# Edits to a nanobody against a Leptospira anti-sigma factor antagonist

The target is an anti-sigma factor antagonist from Leptospira, possibly a single domain of it.

Target sequence: MSTILHTDEDVVLDFTEISMSLDSATIGELMKFHSALESRNLQLQIRGVNKLIRTVFRLNKLDTILHLID

Starting nanobody, numbered sequentially along the chain: QVQLVESGGGLVQTGGSLRLSCAASGRLSSFLAAGWFRQAPGKEREFVSSINSRGDSTFYANSVKGRFTISRDNAKNTVYLQMNSLKAEDTAVYYCAAARLTPVGPLSEDFVSYWGQGTQVTVSS

In silico complex, binder last:
Amino acid sequence: MSTILHTDEDVVLDFTEISMSLDSATIGELMKFHSALESRNLQLQIRGVNKLIRTVFRLNKLDTILHLID
Amino acid sequence: QVQLVESGGGLVQTGGSLRLSCAASGRLSSFLAAGWFRQAPGKEREFVSSINSRGDSTFYANSVKGRFTISRDNAKNTVYLQMNSLKAEDTAVYYCAAARLTPVGPLSEDFVSYWGQGTQVTVSS
Repeated sequence: MSTILHTDEDVVLDFTEISMSLDSATIGELMKFHSALESRNLQLQIRGVNKLIRTVFRLNKLDTILHLID
Repeated sequence: QVQLVESGGGLVQTGGSLRLSCAASGRLSSFLAAGWFRQAPGKEREFVSSINSRGDSTFYANSVKGRFTISRDNAKNTVYLQMNSLKAEDTAVYYCAAARLTPVGPLSEDFVSYWGQGTQVTVSS
């Protein structure tokens, strides 16, 4: 996996198709992308998060770090 | 840790066809996208095609549209690239890629979680 994202824009992930909880590898990748983008004053934004996934984010204290959007 | 293994490469004449397969040791349906990249000698690796987890959204590089078709078989945990009307410029090592997380749209190398070892495709006149 490359260590640096090359985008000049905020990144939007679409979780609409995700209906189950996230595993630790996926949470780790979310944090990696978040940190890489934050270091460049960009945001990782996530749309389509259902109630189950919001609860997972809250329990992992990710809801205050990640930018959940419509 | 997921392993991706490509197969189906080889030598083919211009105008011919090949079908590449990419078998995964993990569940590809839990990845938001899978796809194919290629690298010709002395060139940067370039996007060829990608497909989402459901198989209902596909993307192609302009240079391969109408000639290549990506598909997937989730029961066999495999992604395919059907390559028709092959040209000399299609000669390259083809790499399978899978992304746990990626934006909607063509798969970018920046988001690839796992790469295959590559399979050589050589198109001769």

All structures and binding outcomes here are computational predictions, and none has been measured.

## The CDR3 loop

What does T102F, in the binder's CDR3, do to the starting design?

It is expected to enhance affinity. Thr102 only grazes the target's Leu13, whereas Phe102 forms a backbone-to-backbone hydrogen bond with target Asp14. CDR2 also engages target Glu17 more closely, though the binder's Leu101 and Ser113 lose contacts with the target helix. The ring itself finds no steady partner, so it may act by shaping the loop. This design becomes the parent, the best so far and the base for further edits.

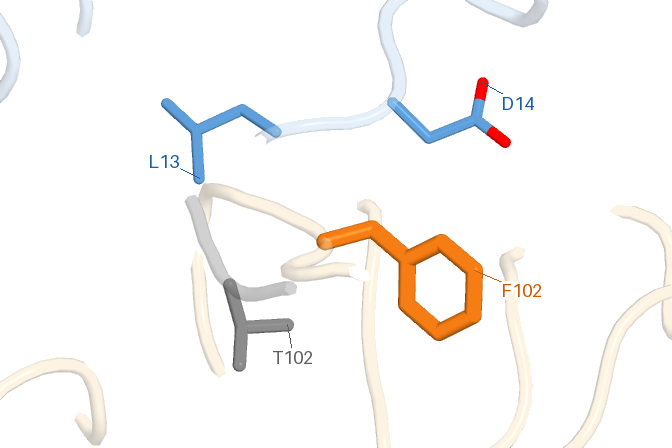
T102F beside target Leu13 and Asp14, with the old side chain in gray, the new one in orange and target residues in blue. Dashes in these pictures mark polar contacts in a single prediction; the text follows the consensus of the predictions, so the two can differ.

How does P106R, further along CDR3, compare with the parent?

It scores far below it. Neither proline nor arginine makes lasting contact with the target here, and the only gain is binder Leu101 touching target Glu29. The contacts do not explain the drop, but proline's constrained backbone may help hold the loop in shape.

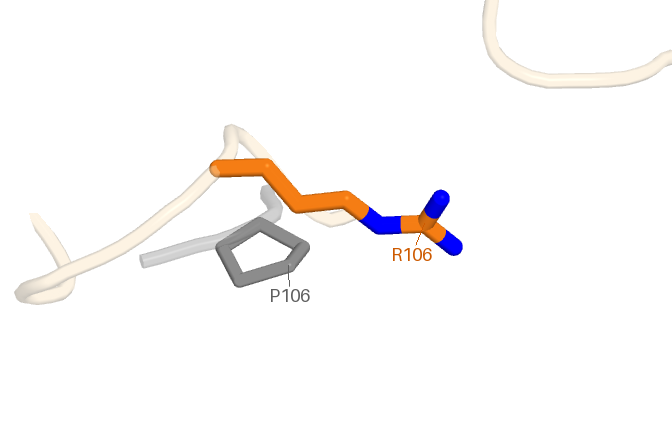
P106R, with no target residue close enough to be drawn.

## CDR2 and CDR3 along the target's strand and loop

What happens with R54Y in CDR2?

This edit is expected to reduce affinity sharply. In the parent, Arg54 lies against Glu17, in a target loop, and hydrogen-bonds to it through its own backbone. With tyrosine, the complex cannot be modelled reliably. A flexible, positive side chain plausibly suits this acidic neighbor better than a neutral ring.

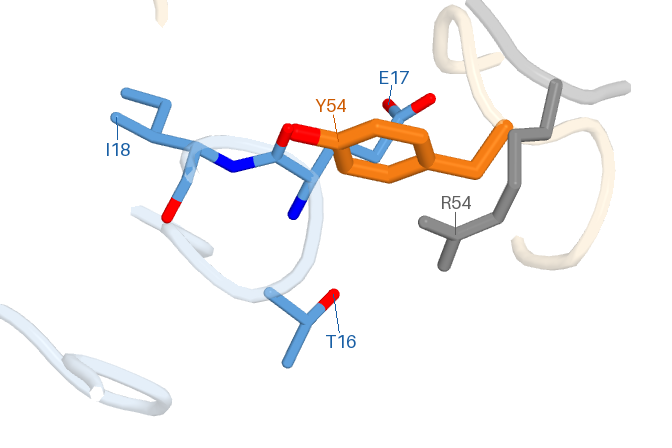
R54Y laid onto the parent's pose, near target Thr16, Glu17 and Ile18.

How does S53R/L101M fare, with one edit in CDR2 and one in CDR3?

The design scores below the parent. Arg53 keeps serine's backbone hydrogen bond to target Glu17 and adds a salt bridge and a bond to that residue's backbone. Met101 retains leucine's contacts with target Leu13, Leu30 and Phe33, but trades Phe15 for Glu29. A poorer hydrophobic fit could outweigh the new charge pair, although the two edits cannot be judged separately.

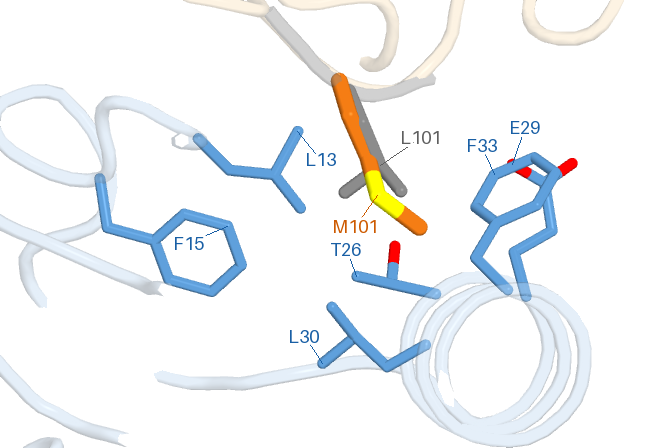
L101M among target Leu13, Phe15, Thr26, Glu29, Leu30 and Phe33.

What is the effect of V104W/S113N, both in CDR3?

Together they are expected to reduce affinity. Trp104 preserves valine's backbone bond and packing with target Val12, but rests on Asp14 instead of Arg47. Asn113 hydrogen-bonds to target Glu29, which serine only brushes, while the binder's Arg100 loses its salt bridge to that glutamate. Either the bulky ring or competition for Glu29 might be responsible.

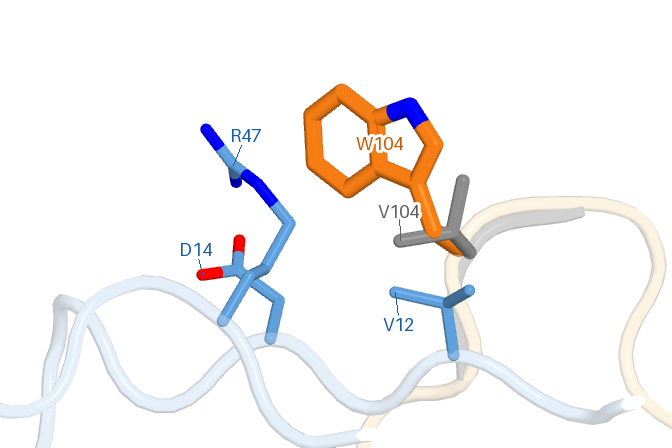
V104W beside target Val12, Asp14 and Arg47.

Where does S53D/V104I stand against the parent?

It scores far below. Asp53 loses serine's backbone bond to target Glu17 and hardly reaches it, and the binder's Asn52 loses its bond to Glu17 too. Ile104 holds on to target Val12 but, like tryptophan, exchanges Arg47 for Asp14. Repulsion between Asp53 and Glu17 is a reasonable suspect, though the isoleucine may share the blame.

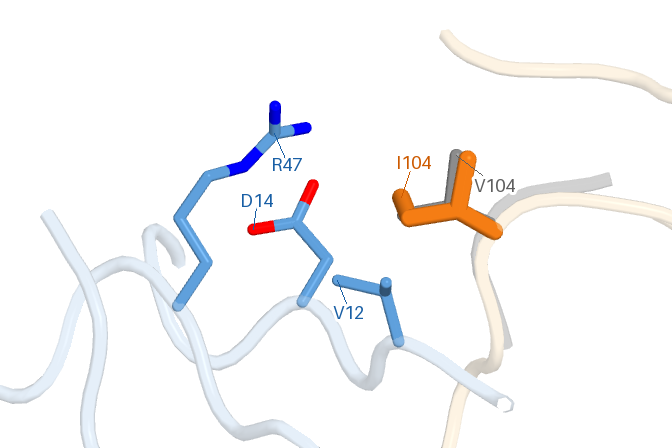
V104I beside target Val12, Asp14 and Arg47.

## CDR3 at the target's helix and N-terminal segment

What follows from the neighboring CDR3 edits R100N/L101M?

The pair is expected to reduce affinity greatly, and no dependable arrangement of the complex emerges. In the parent, Arg100 lies on the target helix at Ala25 and Glu29, forming a salt bridge with the latter, while Leu101 fills the adjacent hydrophobic patch. Asparagine is shorter and uncharged, so it cannot make that bridge, but methionine's share of the loss is unknown.

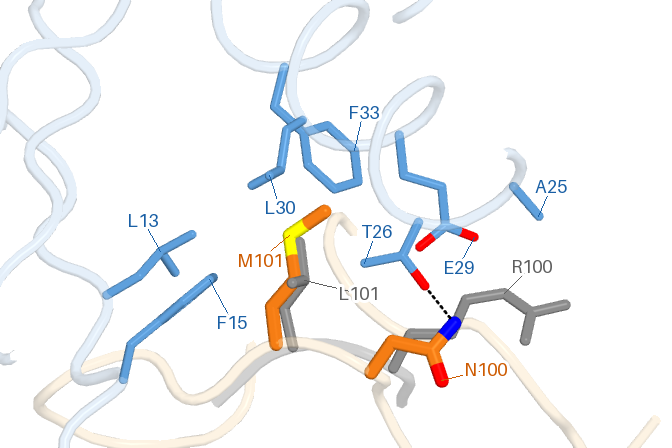
R100N/L101M near target Leu13, Phe15, Ala25, Glu29, Leu30 and Phe33.

What does L101T do on its own?

The design scores far below the parent. Leu101 nestles among target Leu13, Phe15, Leu30 and Phe33, where strand and helix meet. With threonine, the nanobody's placement becomes uncertain. This shorter side chain probably leaves the patch underfilled and brings a hydroxyl into nonpolar surroundings.

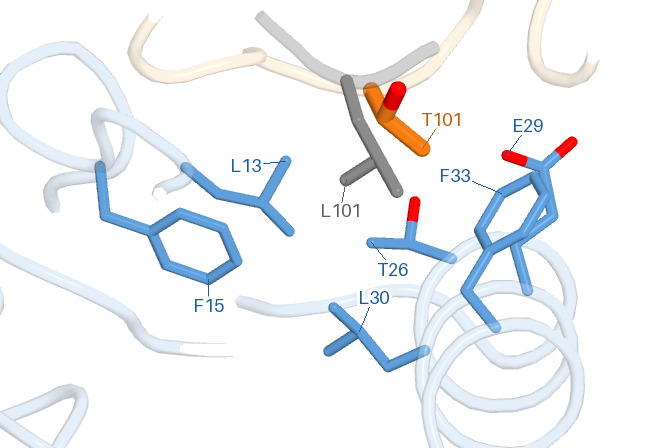
L101T laid onto the parent's pose, among target Leu13, Phe15, Leu30 and Phe33.

How does the charge reversal D110K, late in CDR3, turn out?

A large reduction in affinity is expected. The parent's Asp110 sits against target Ile4 and Leu5 and hydrogen-bonds to the backbone of His6. The lysine design yields no trustworthy model of the complex. A carboxylate can accept a hydrogen bond from a backbone amide, whereas lysine's longer, positive side chain cannot, which may explain the result.

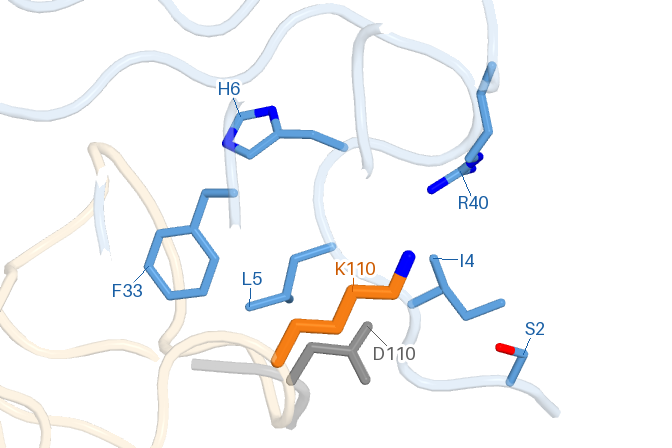
D110K near target Ile4, Leu5, His6, Phe33 and Arg40.

What about R100V as a single edit?

It too scores far below the parent, with no settled position on the target. Valine cannot form arginine's salt bridge to target Glu29 and has less reach toward Ala25. Here the loss belongs to position 100 alone. Along with the asparagine design, it suggests a need for length, positive charge or both.

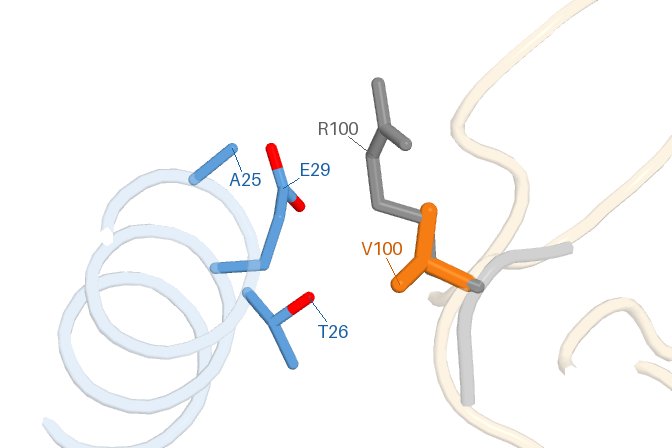
R100V beside target Ala25, Thr26 and Glu29.

How does the larger side chain of L101W fare?

Tryptophan is expected to reduce affinity steeply. The model is too uncertain to show what replaces leucine's contacts with target Leu13, Phe15, Leu30 and Phe33, but the rigid indole may be too large for the space. Since the threonine and methionine designs also fall short, this patch seems to select for shape as well as hydrophobicity.

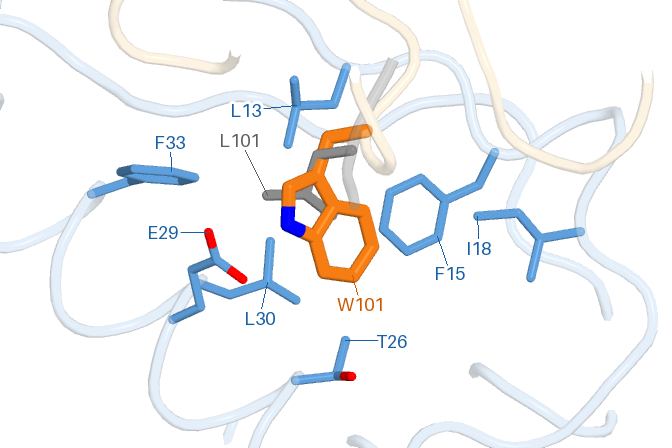
L101W among target Leu13, Phe15, Ile18, Leu30 and Phe33.

## Around the target's Val11, Asp14 and Glu17

What comes of S53R/P103V, in CDR2 and CDR3?

This design scores above the parent. Arg53 keeps serine's backbone bond to target Glu17, and now also presses against it, salt-bridges to it and bonds to its backbone. Val103 rests on target Val11, where proline touches Leu13. Some packing by the binder's Asn52, Asp110 and Phe111 is lost.

The charge pairing is attractive, but S53R also appears in the lower-scoring design with L101M, and neither edit is tested alone. Both carry forward into the new parent.

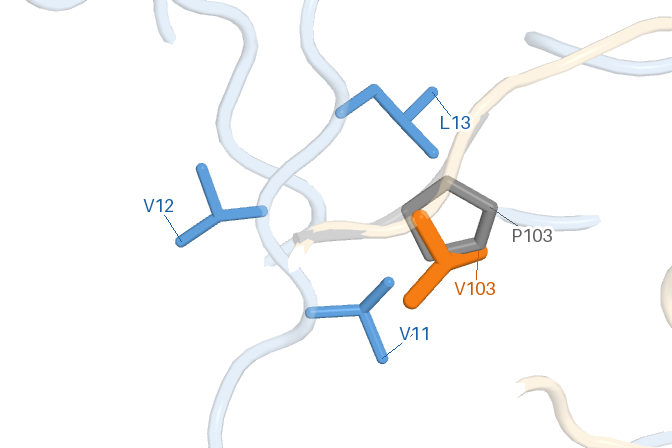
P103V beside target Val11, Val12 and Leu13.

How does this parent respond to N52G/V103M, again in CDR2 and CDR3?

The design scores far below it. Glycine removes Asn52's hydrogen bond to target Glu17, and the binder's Arg53 and Arg54 lose their backbone bonds to that residue. Met103 touches target Val11 as valine does, and binder Leu101 and Asp110 gain some contacts. The losses cluster in CDR2, suggesting that Asn52 helps organize the loop, though a cost from methionine cannot be excluded.

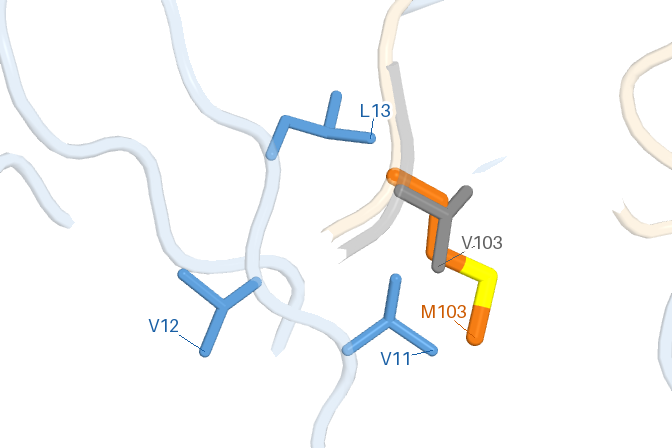
V103M beside target Val11, Val12 and Leu13.

What happens when F102T restores the starting residue?

The reversal is expected to reduce affinity. Thr102 keeps the backbone bond to target Asp14, so that bond does not require phenylalanine. However, binder Val103 leaves target Val11, and Val104 loses both its backbone bond and its packing with Val12. Binder Arg100 and Leu101 gain contacts on the helix side. Phenylalanine thus seems to help indirectly, by keeping CDR3 aligned along the target strand.

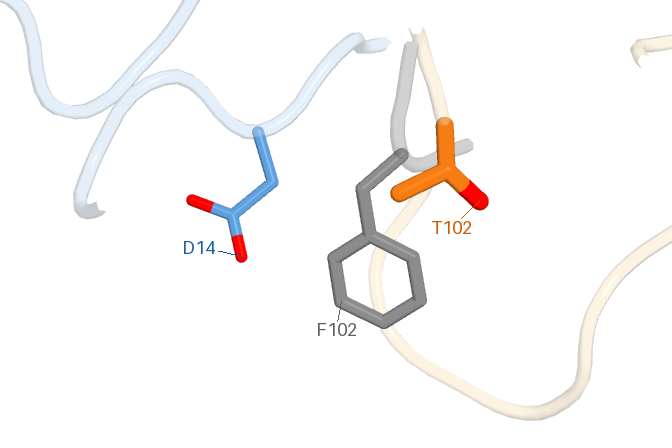
F102T beside target Asp14.

What does S108Y, in CDR3, do?

It is expected to enhance affinity. Ser108 scarcely reaches target Ile4, whereas Tyr108 hydrogen-bonds to Thr7 and lies against Thr7 and Val11. The binder's Val103 and Phe111 give up Val11, while Phe111 gains target Leu13 and Asp110 gains Phe33. A ring tipped with a hydroxyl appears well suited to this partly polar, partly hydrophobic surface. The edit is kept in the parent.

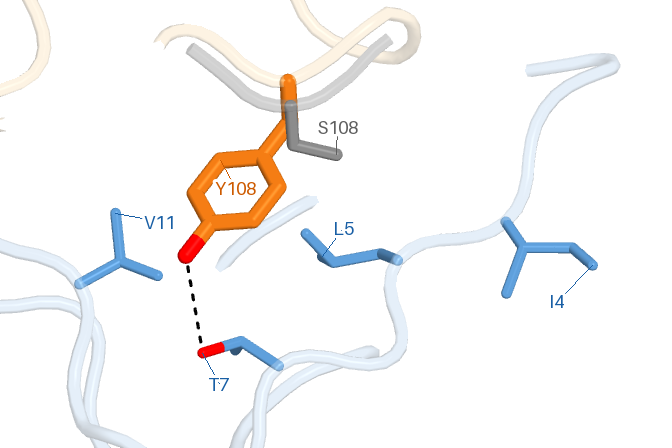
S108Y near target Ile4, Leu5, Thr7 and Val11.

How does L32A/F102L, in CDR1 and CDR3, compare?

It scores below the parent. Ala32 loses leucine's contact with target Ile18. Leu102 keeps the backbone bond to target Asp14 and also leans on it. Binder Val103 and Phe111 gain hydrophobic contacts, but Arg53 loosens its hold on target Glu17 and Tyr108 loses its bond to Thr7. The lost Ile18 contact, a change in CDR3 shape or both could account for the decline.

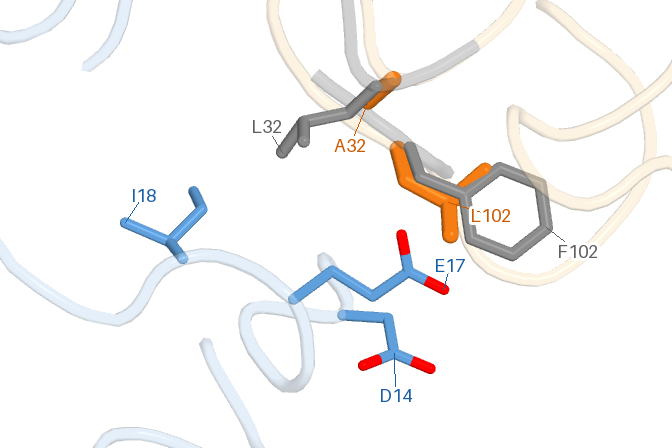
L32A/F102L near target Asp14, Glu17 and Ile18.

## What the target wants from a binder

The best design overall is S53R/T102F/P103V/S108Y. It scores far above the start, and its interface is predicted with confidence.

Final sequence: QVQLVESGGGLVQTGGSLRLSCAASGRLSSFLAAGWFRQAPGKEREFVSSINRRGDSTFYANSVKGRFTISRDNAKNTVYLQMNSLKAEDTAVYYCAAARLFVVGPLYEDFVSYWGQGTQVTVSS

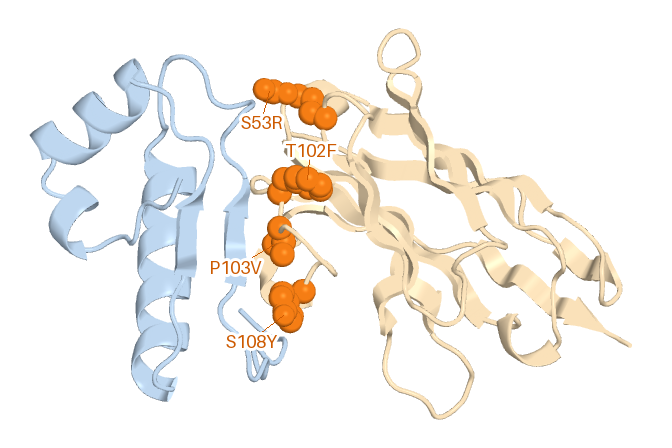
The whole final complex, with the target in pale blue, the binder in pale orange and side chains that differ from the start as orange spheres.

The predictions favor a leucine at binder position 101, fitted among target Leu13, Phe15, Leu30 and Phe33, with arginines facing the acidic residues on either side. Binder Arg100 pairs with target Glu29, and Arg53 and Arg54 pair with Glu17, probably supported by Asn52.

They also favor a CDR3 whose backbone bonds to target Asp14 and Val12, with phenylalanine at 102, valine at 104 and proline at 106. At the edges, binder Tyr108 covers target Thr7 and Val11, Asp110 sits by the N-terminal segment, Phe111 meets Leu13 and Phe33, and Leu32 meets Ile18. Evidence for Leu32, Asn52, Arg53, Val103 and Val104 comes only from paired edits, and Val103 makes no steady contact in the final model.

The predictions argue against a small polar or oversized side chain at 101, neutral replacements for Arg54 or Arg100, lysine at 110 and, less certainly, an acid at 53. They also caution against treating residues with little side-chain contact, such as Phe102 and Pro106, as free to change.